Target, a DUF732 domain-containing protein from Streptacidiphilus pinicola: MVSSASESADSRFLAQLRAVGAIPQSETQRFSPKESSDAQLLAIGHEACAYLQGHKPADVLGLLQKTGWSTHDSTVVILAAAQPDALCPGQTKAVEAWIHAATGS

Starting design, a 77-residue minibinder: MKEELKIYEEIIENGVAIYLLRGGKVDKKTLKKAVEKLAKGLNKELWEIYKNNPEFRKEAEEIFDEAFKFYEEHQKQ

Predicted starting complex, target first:
């Protein structure tokens, strides 16, 4: 398979979500292949990136929740999408600041 | 009480997922405090139960301990 920058970013985003989906968890998370296809995960990741261009991360969390994603899943999508090598690396600093404020570290 | 524990478990899972994605090493005390801060910010009623109900807290801490073991295993890989 021939790699491209876009394909590599998509693959890293998907790999991060699938890794979270492998954590022994309650049945509420949607990151396993049985719950969501790659296309569905990429779509919500790009939606998160689009929202981040005009909204603070906490407000994007609320927007994703309105479309039916849990607090857990919405948080993970936002953080994974904004990783330096993923869908929207331009949002990394804003999302890291938000997570630092939410966790205290 | 059983529903509240499921909600707290999701918050624990959220905290573990956050730190796995961010990388770096964090000790058990730091991750537990992060989870507690997340819970306080996300669900005030649940946080009051956690603070005021020792039986709930014991069960939540057992769930956290198992989640931290998973976190440690993935930090070493």

The site has a largely hydrophobic centre, formed by target Val20, Ile23, Leu79, Ala80 and Ile99, across which binder helix 1 lies. Target Gln25, Ser26 and His72 provide a polar rim. Binder helix 2 meets target Thr71 and the C-terminal stretch around Thr103, while helix 4 reaches the loop containing target Pro24. All structures and effects on binding described here are computed predictions, not laboratory measurements. Mutations always refer to the binder, and the parent is the best design at the time of each trial.

Trial 1 introduces p.Ala67Leu in helix 4, and predicted affinity is far lower. Ala67 has no stable contact with the target, and the leucine variant cannot be placed reliably, so contacts do not explain the loss. The larger side chain may disturb the binder's own packing.

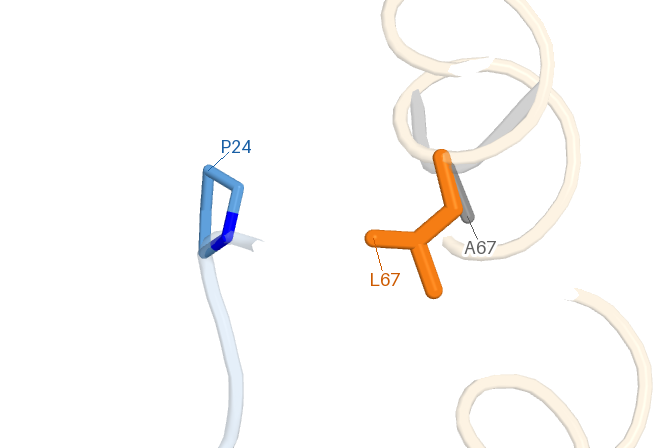
Binder p.Ala67Leu overlaid on the parent's pose, with the old side chain in gray, the new one in orange and target Pro24 in blue. Each close-up shows one of several predicted models, with close polar atoms joined by dashes; only those that persist from model to model count as bonds in the text.

In trial 2, p.Ala17Tyr in helix 1 makes the modelled interaction much weaker. Ala17 rests its methyl group against target Val20, whereas the variant has no dependable binding arrangement. A phenol ring probably needs more room than this close approach allows.

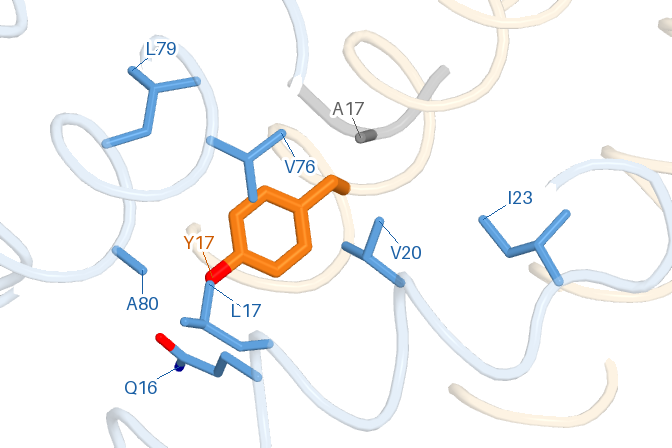
Binder p.Ala17Tyr among target residues including Val20, Ile23, Val76 and Leu79.

Trial 3 places p.Ala34Arg in helix 2, and the variant is predicted to bind far more weakly. Ala34 sits against target Thr103; with arginine, the geometry of the complex becomes uncertain. A long, charged side chain may be hard to accommodate where a methyl group fits.

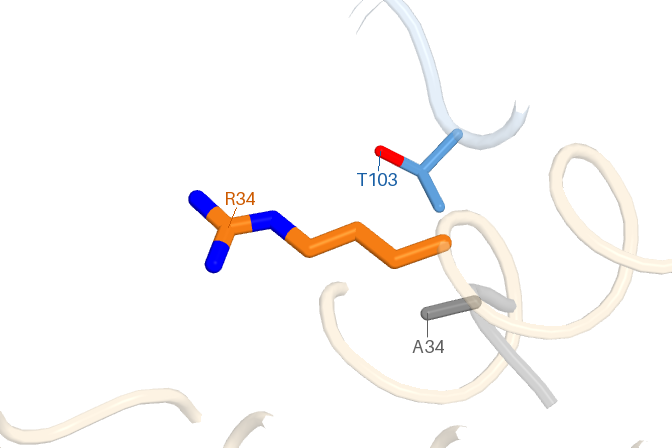
Binder p.Ala34Arg beside target Thr103.

Trial 4 combines p.Lys37His and p.Leu38Ile in helix 2, and predicted affinity drops sharply. Both original residues lie against target Ala102 and Thr103, with Lys37 also reaching Gly104, but the variant yields no trustworthy complex. Histidine lacks lysine's flexible reach and isoleucine branches closer to the backbone than leucine, so either could spoil the fit.

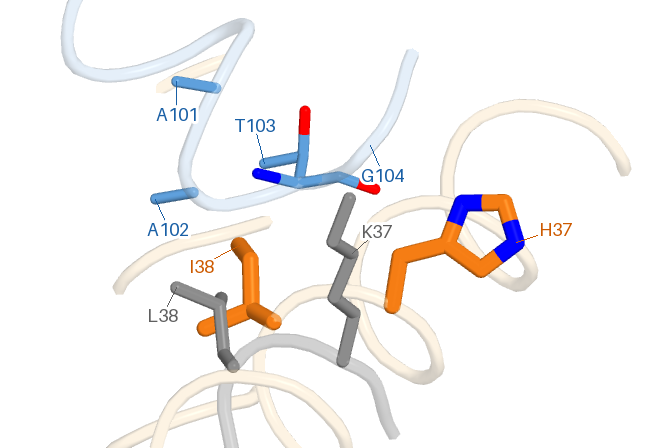
Binder p.Lys37His and p.Leu38Ile with target Ala101, Ala102, Thr103 and Gly104.

With p.Leu20His in helix 1, trial 5 gives a much weaker modelled interaction. Leu20 makes a hydrophobic contact with target Ile23, and the histidine variant cannot be positioned with confidence. The polar imidazole is plausibly a poor partner for that aliphatic side chain.

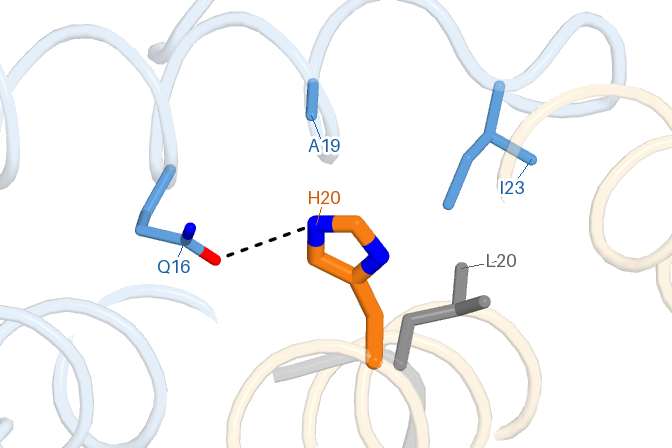
Binder p.Leu20His near target Gln16, Ala19 and Ile23.

Trial 6 tests p.Tyr19Ser in helix 1, and predicted affinity is far lower. Tyr19 leans on target Thr103 and hydrogen-bonds to both Thr103 and Ser105; how the serine variant would sit is unresolved. Serine keeps a hydroxyl but is probably too short to reach the target's C-terminus.

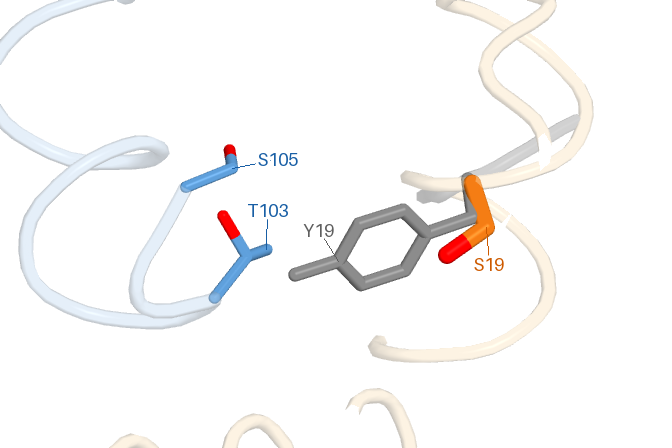
Binder p.Tyr19Ser with target Thr103 and Ser105.

Trial 7 introduces p.Leu21Ile in helix 1, and the variant is predicted to bind more tightly. Leu21 touches target Gln16, Val20, Leu79 and Ala80. Isoleucine keeps these partners and adds Val76 and Gln83, although binder Tyr19 stops leaning on target Thr103. Since the two side chains are isomers, the gain likely reflects a better match of shape to this largely nonpolar pocket. The variant becomes the parent.

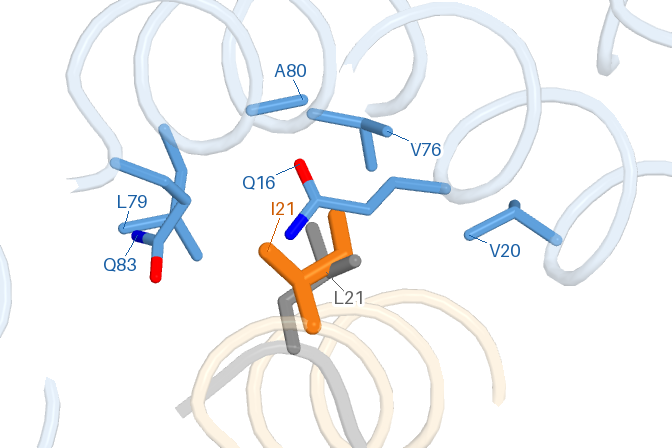
Binder p.Leu21Ile among target Gln16, Val20, Val76, Leu79, Ala80 and Gln83.

In trial 8, p.Ala34Phe greatly weakens the modelled interaction. Phenylalanine touches target Thr103 as alanine does, but binder Tyr19 loses its hydrogen bonds to target Thr103 and Ser105, and binder Ile18 leaves target Thr75. Taken with the arginine result, this suggests that bulk at position 34 displaces neighbouring parts of the interface.

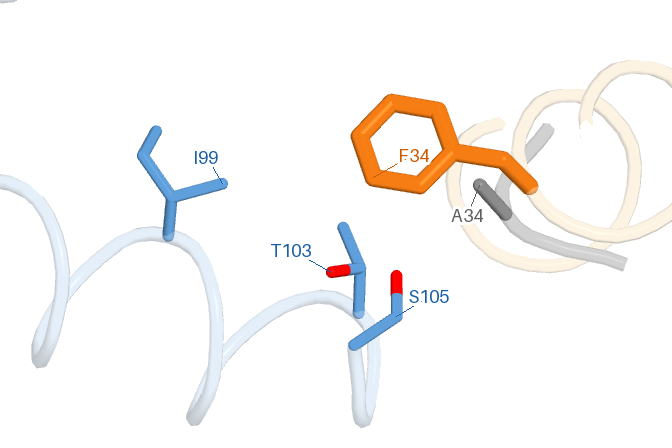
Binder p.Ala34Phe with target Ile99, Thr103 and Ser105.

Trial 9 pairs p.Glu13Arg with p.Leu20Ile in helix 1, and predicted affinity is essentially unchanged. Glu13 touches target Ser26 and hydrogen-bonds to its backbone; arginine bonds instead to the Gln25 backbone and lies along Ile23, Gln25 and Ser26. Binder Ile20 preserves leucine's contact with target Ile23. Elsewhere, binder Asn14 gains a hydrogen bond to target His72, while binder Tyr19 loses its bond to target Thr103 and binder Ile18 parts from target Thr75. These changes may offset one another, and neither mutation is kept.

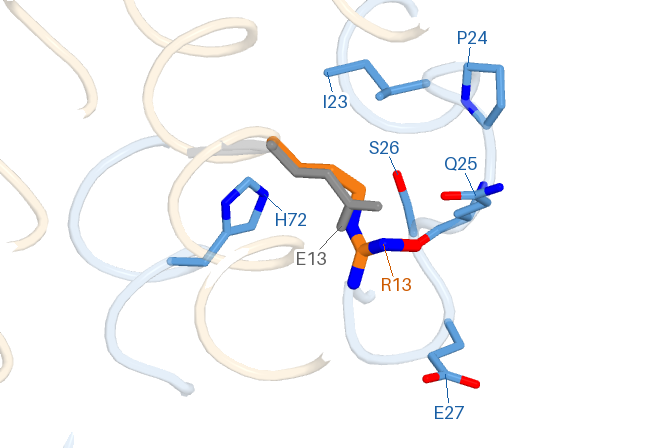
Binder p.Glu13Arg beside the target loop from Ile23 to Glu27 and target His72.

Trial 10 combines p.Asn14Thr in helix 1 with p.Leu42Gln in helix 2, and the modelled interaction gets stronger. Asn14 simply rests against target His72, whereas Thr14 hydrogen-bonds to it, including through backbone, and touches target Thr75. Gln42 retains leucine's contact with target Thr71. The gain comes despite lost contacts of binder Ile18, Tyr19 and Ile21 with target Thr75, Thr103 and Val76, respectively. Threonine's hydroxyl and methyl groups seem suited to this partly polar rim, as does glutamine's amide, but their contributions cannot be separated. Both are carried forward.

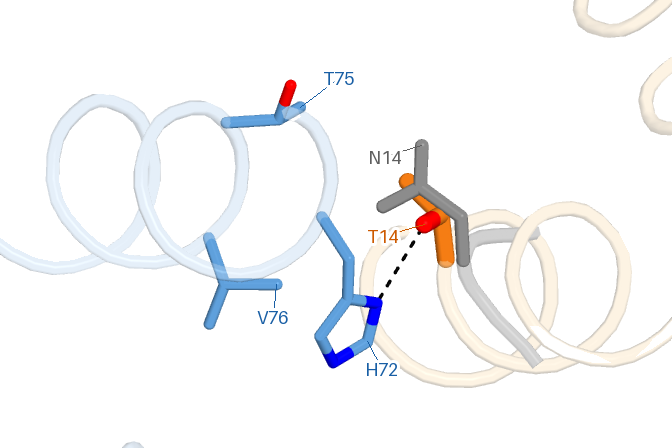
Binder p.Asn14Thr with target His72, Thr75 and Val76.

In trial 11, p.Glu13Ala and p.Tyr19His together give higher predicted affinity. Ala13 gives up glutamate's hydrogen bonds to target Ser26 and sits against Gln25 and Ser26, while binder His19 keeps tyrosine's hydrogen bond to target Ser105. Binder Ile18, Leu20 and Ala67 gain contacts with target Thr75, Val20 and Gln25, respectively; binder Glu10 and Lys37 lose theirs with target Thr28 and Gly104. The smaller side chains may let the binder settle more snugly, with histidine still long enough to reach its partner. Neither mutation can be credited alone, and both enter the parent.

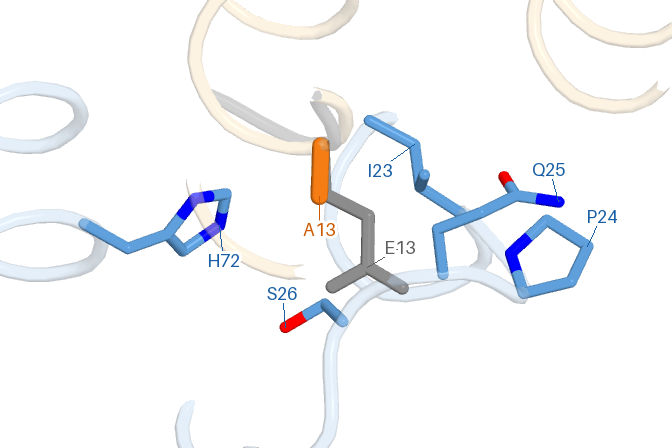
Binder p.Glu13Ala with target Ile23, Pro24, Gln25, Ser26 and His72.

Trial 12 tests p.Thr14Ile with p.Leu20Phe, and the variant is predicted to bind more weakly. Ile14 touches target Thr71, His72 and Thr75 but lacks threonine's hydrogen bonds to His72. Binder Phe20 stays on target Ile23 and exchanges Val20 for Ala19. Binder Ile21 also shifts from target Gln16 to Val76, and binder Arg22 leaves target Leu79. The missing hydrogen bonds, the bulkier ring or both could be responsible.

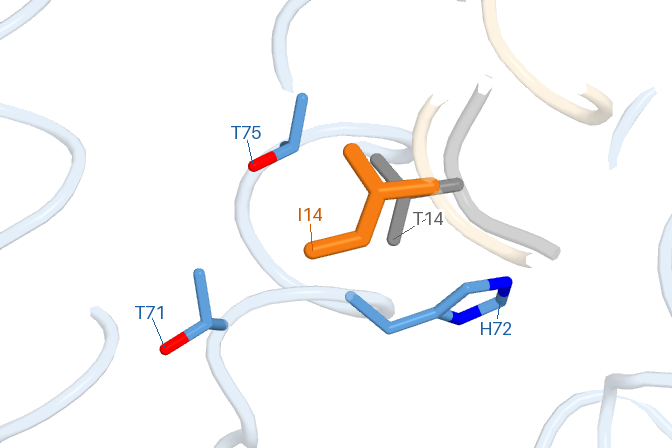
Binder p.Thr14Ile beside target Thr71, His72 and Thr75.

Trial 13 combines the reversion p.Thr14Asn with p.Ile21Gln, and predicted affinity is far lower. In the parent, Thr14 bonds to target His72 and Ile21 occupies the pocket around target Val20, Leu79 and Ala80; the variant has no reliable placement. Burying a polar amide in that pocket is a plausible cost, particularly as earlier parents tolerate Asn14, although the trial does not isolate it.

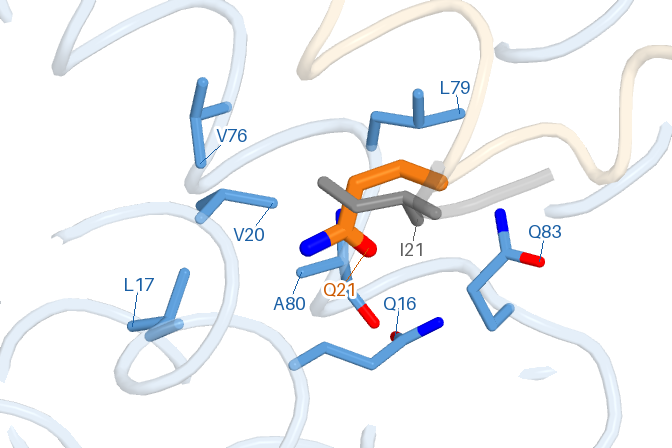
Binder p.Ile21Gln overlaid on the parent's pose, among target residues including Gln16, Val20, Leu79 and Ala80.

In trial 14, p.Glu66Lys in helix 4 leaves the modelled interaction about as strong as before. Both glutamate and lysine only graze target Gln25, so charge at this peripheral position appears to matter little. The parent is retained.

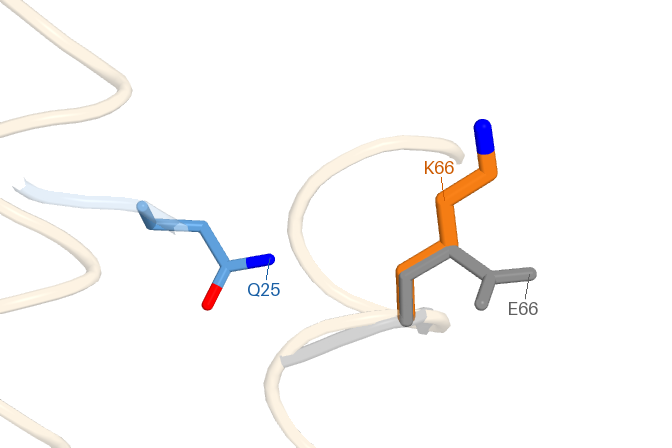
Binder p.Glu66Lys near target Gln25.

Trial 15 pairs p.Thr14His with p.Ala34Thr, and predicted affinity is lower. His14 lies against target His72 and Thr75 without threonine's hydrogen bonds, and Thr34 keeps alanine's contact with target Thr103. Binder Ile18 moves from target Thr75 and Ile99 to Thr103, while binder Glu10 leaves target His72 for Thr28, bonding to its backbone. Either larger side chain might shift helix 1 into a less favorable position.

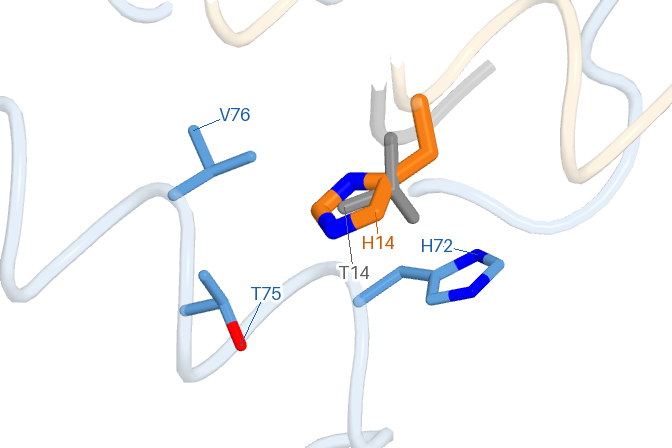
Binder p.Thr14His with target His72, Thr75 and Val76.

Trial 16 introduces p.Ala34Tyr and p.Lys37Asn, and the modelled interaction gets weaker. Tyr34 retains the contact with target Thr103 and adds Ser105, whereas the shorter Asn37 keeps target Thr103 but loses Ala102. Binder Leu20 also separates from target Val20. The result fits a preference for a small residue at position 34, though the loss of lysine may contribute.

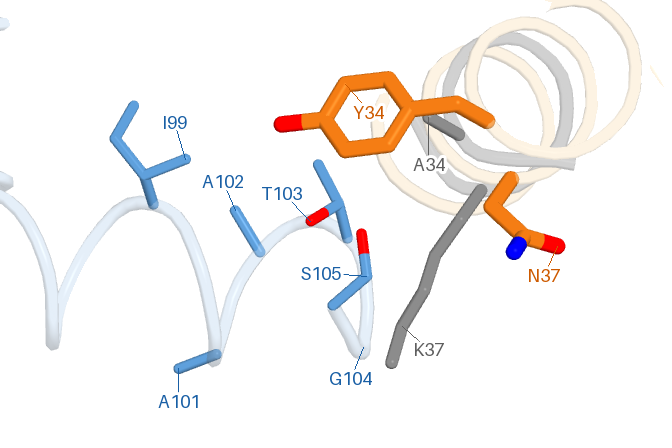
Binder p.Ala34Tyr and p.Lys37Asn with target Ile99 and the stretch from Ala101 to Ser105.

The best design overall comes from trial 11 and is predicted to bind far more tightly than the starting design. It carries p.Glu13Ala, p.Asn14Thr, p.Tyr19His, p.Leu21Ile and p.Leu42Gln, and its interface is modelled with confidence.

Final design: MKEELKIYEEIIATGVAIHLIRGGKVDKKTLKKAVEKLAKGQNKELWEIYKNNPEFRKEAEEIFDEAFKFYEEHQKQ

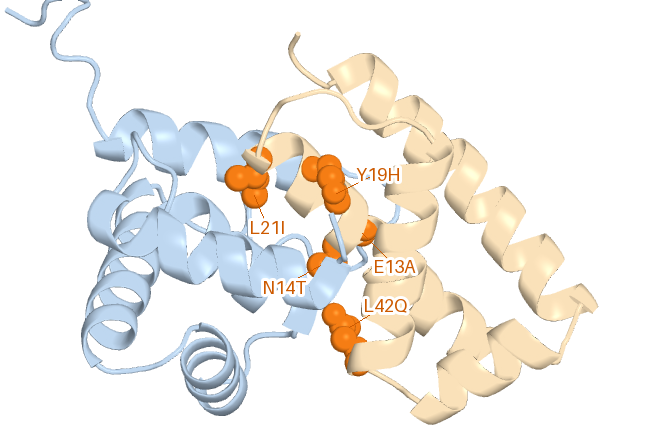
The final complex, with the target in pale blue, the binder in pale orange and side chains that differ from the start as orange spheres.

For this target, the predictions favor a closely fitted aliphatic face on binder helix 1: Ile21 in the pocket around target Val20, Leu79 and Ala80, Ile18 against target Thr75, Leu79 and Ile99, and leucine or possibly isoleucine at position 20 against target Ile23. Around this core they favor well-placed polar groups, namely Thr14 at target His72 and a side chain at position 19, histidine or tyrosine, long enough to hydrogen-bond to target Ser105. Binder Arg22, never mutated, adds a modelled salt bridge to target Glu96. Binder Lys37 and Leu38 cover target Ala102 and Thr103, Gln42 meets target Thr71, and Phe70 lies over target Ala22 to Pro24.

Alanine is favored at binder positions 17, 34 and 67, and suits position 13 in combination with His19. The predictions argue against enlarging residues 17, 34 or 67, placing polar side chains at 20 or 21, shortening residue 19 to serine, or giving up the hydrogen bonds at 14, although the evidence for position 14 and for polarity at 21 comes only from paired mutations.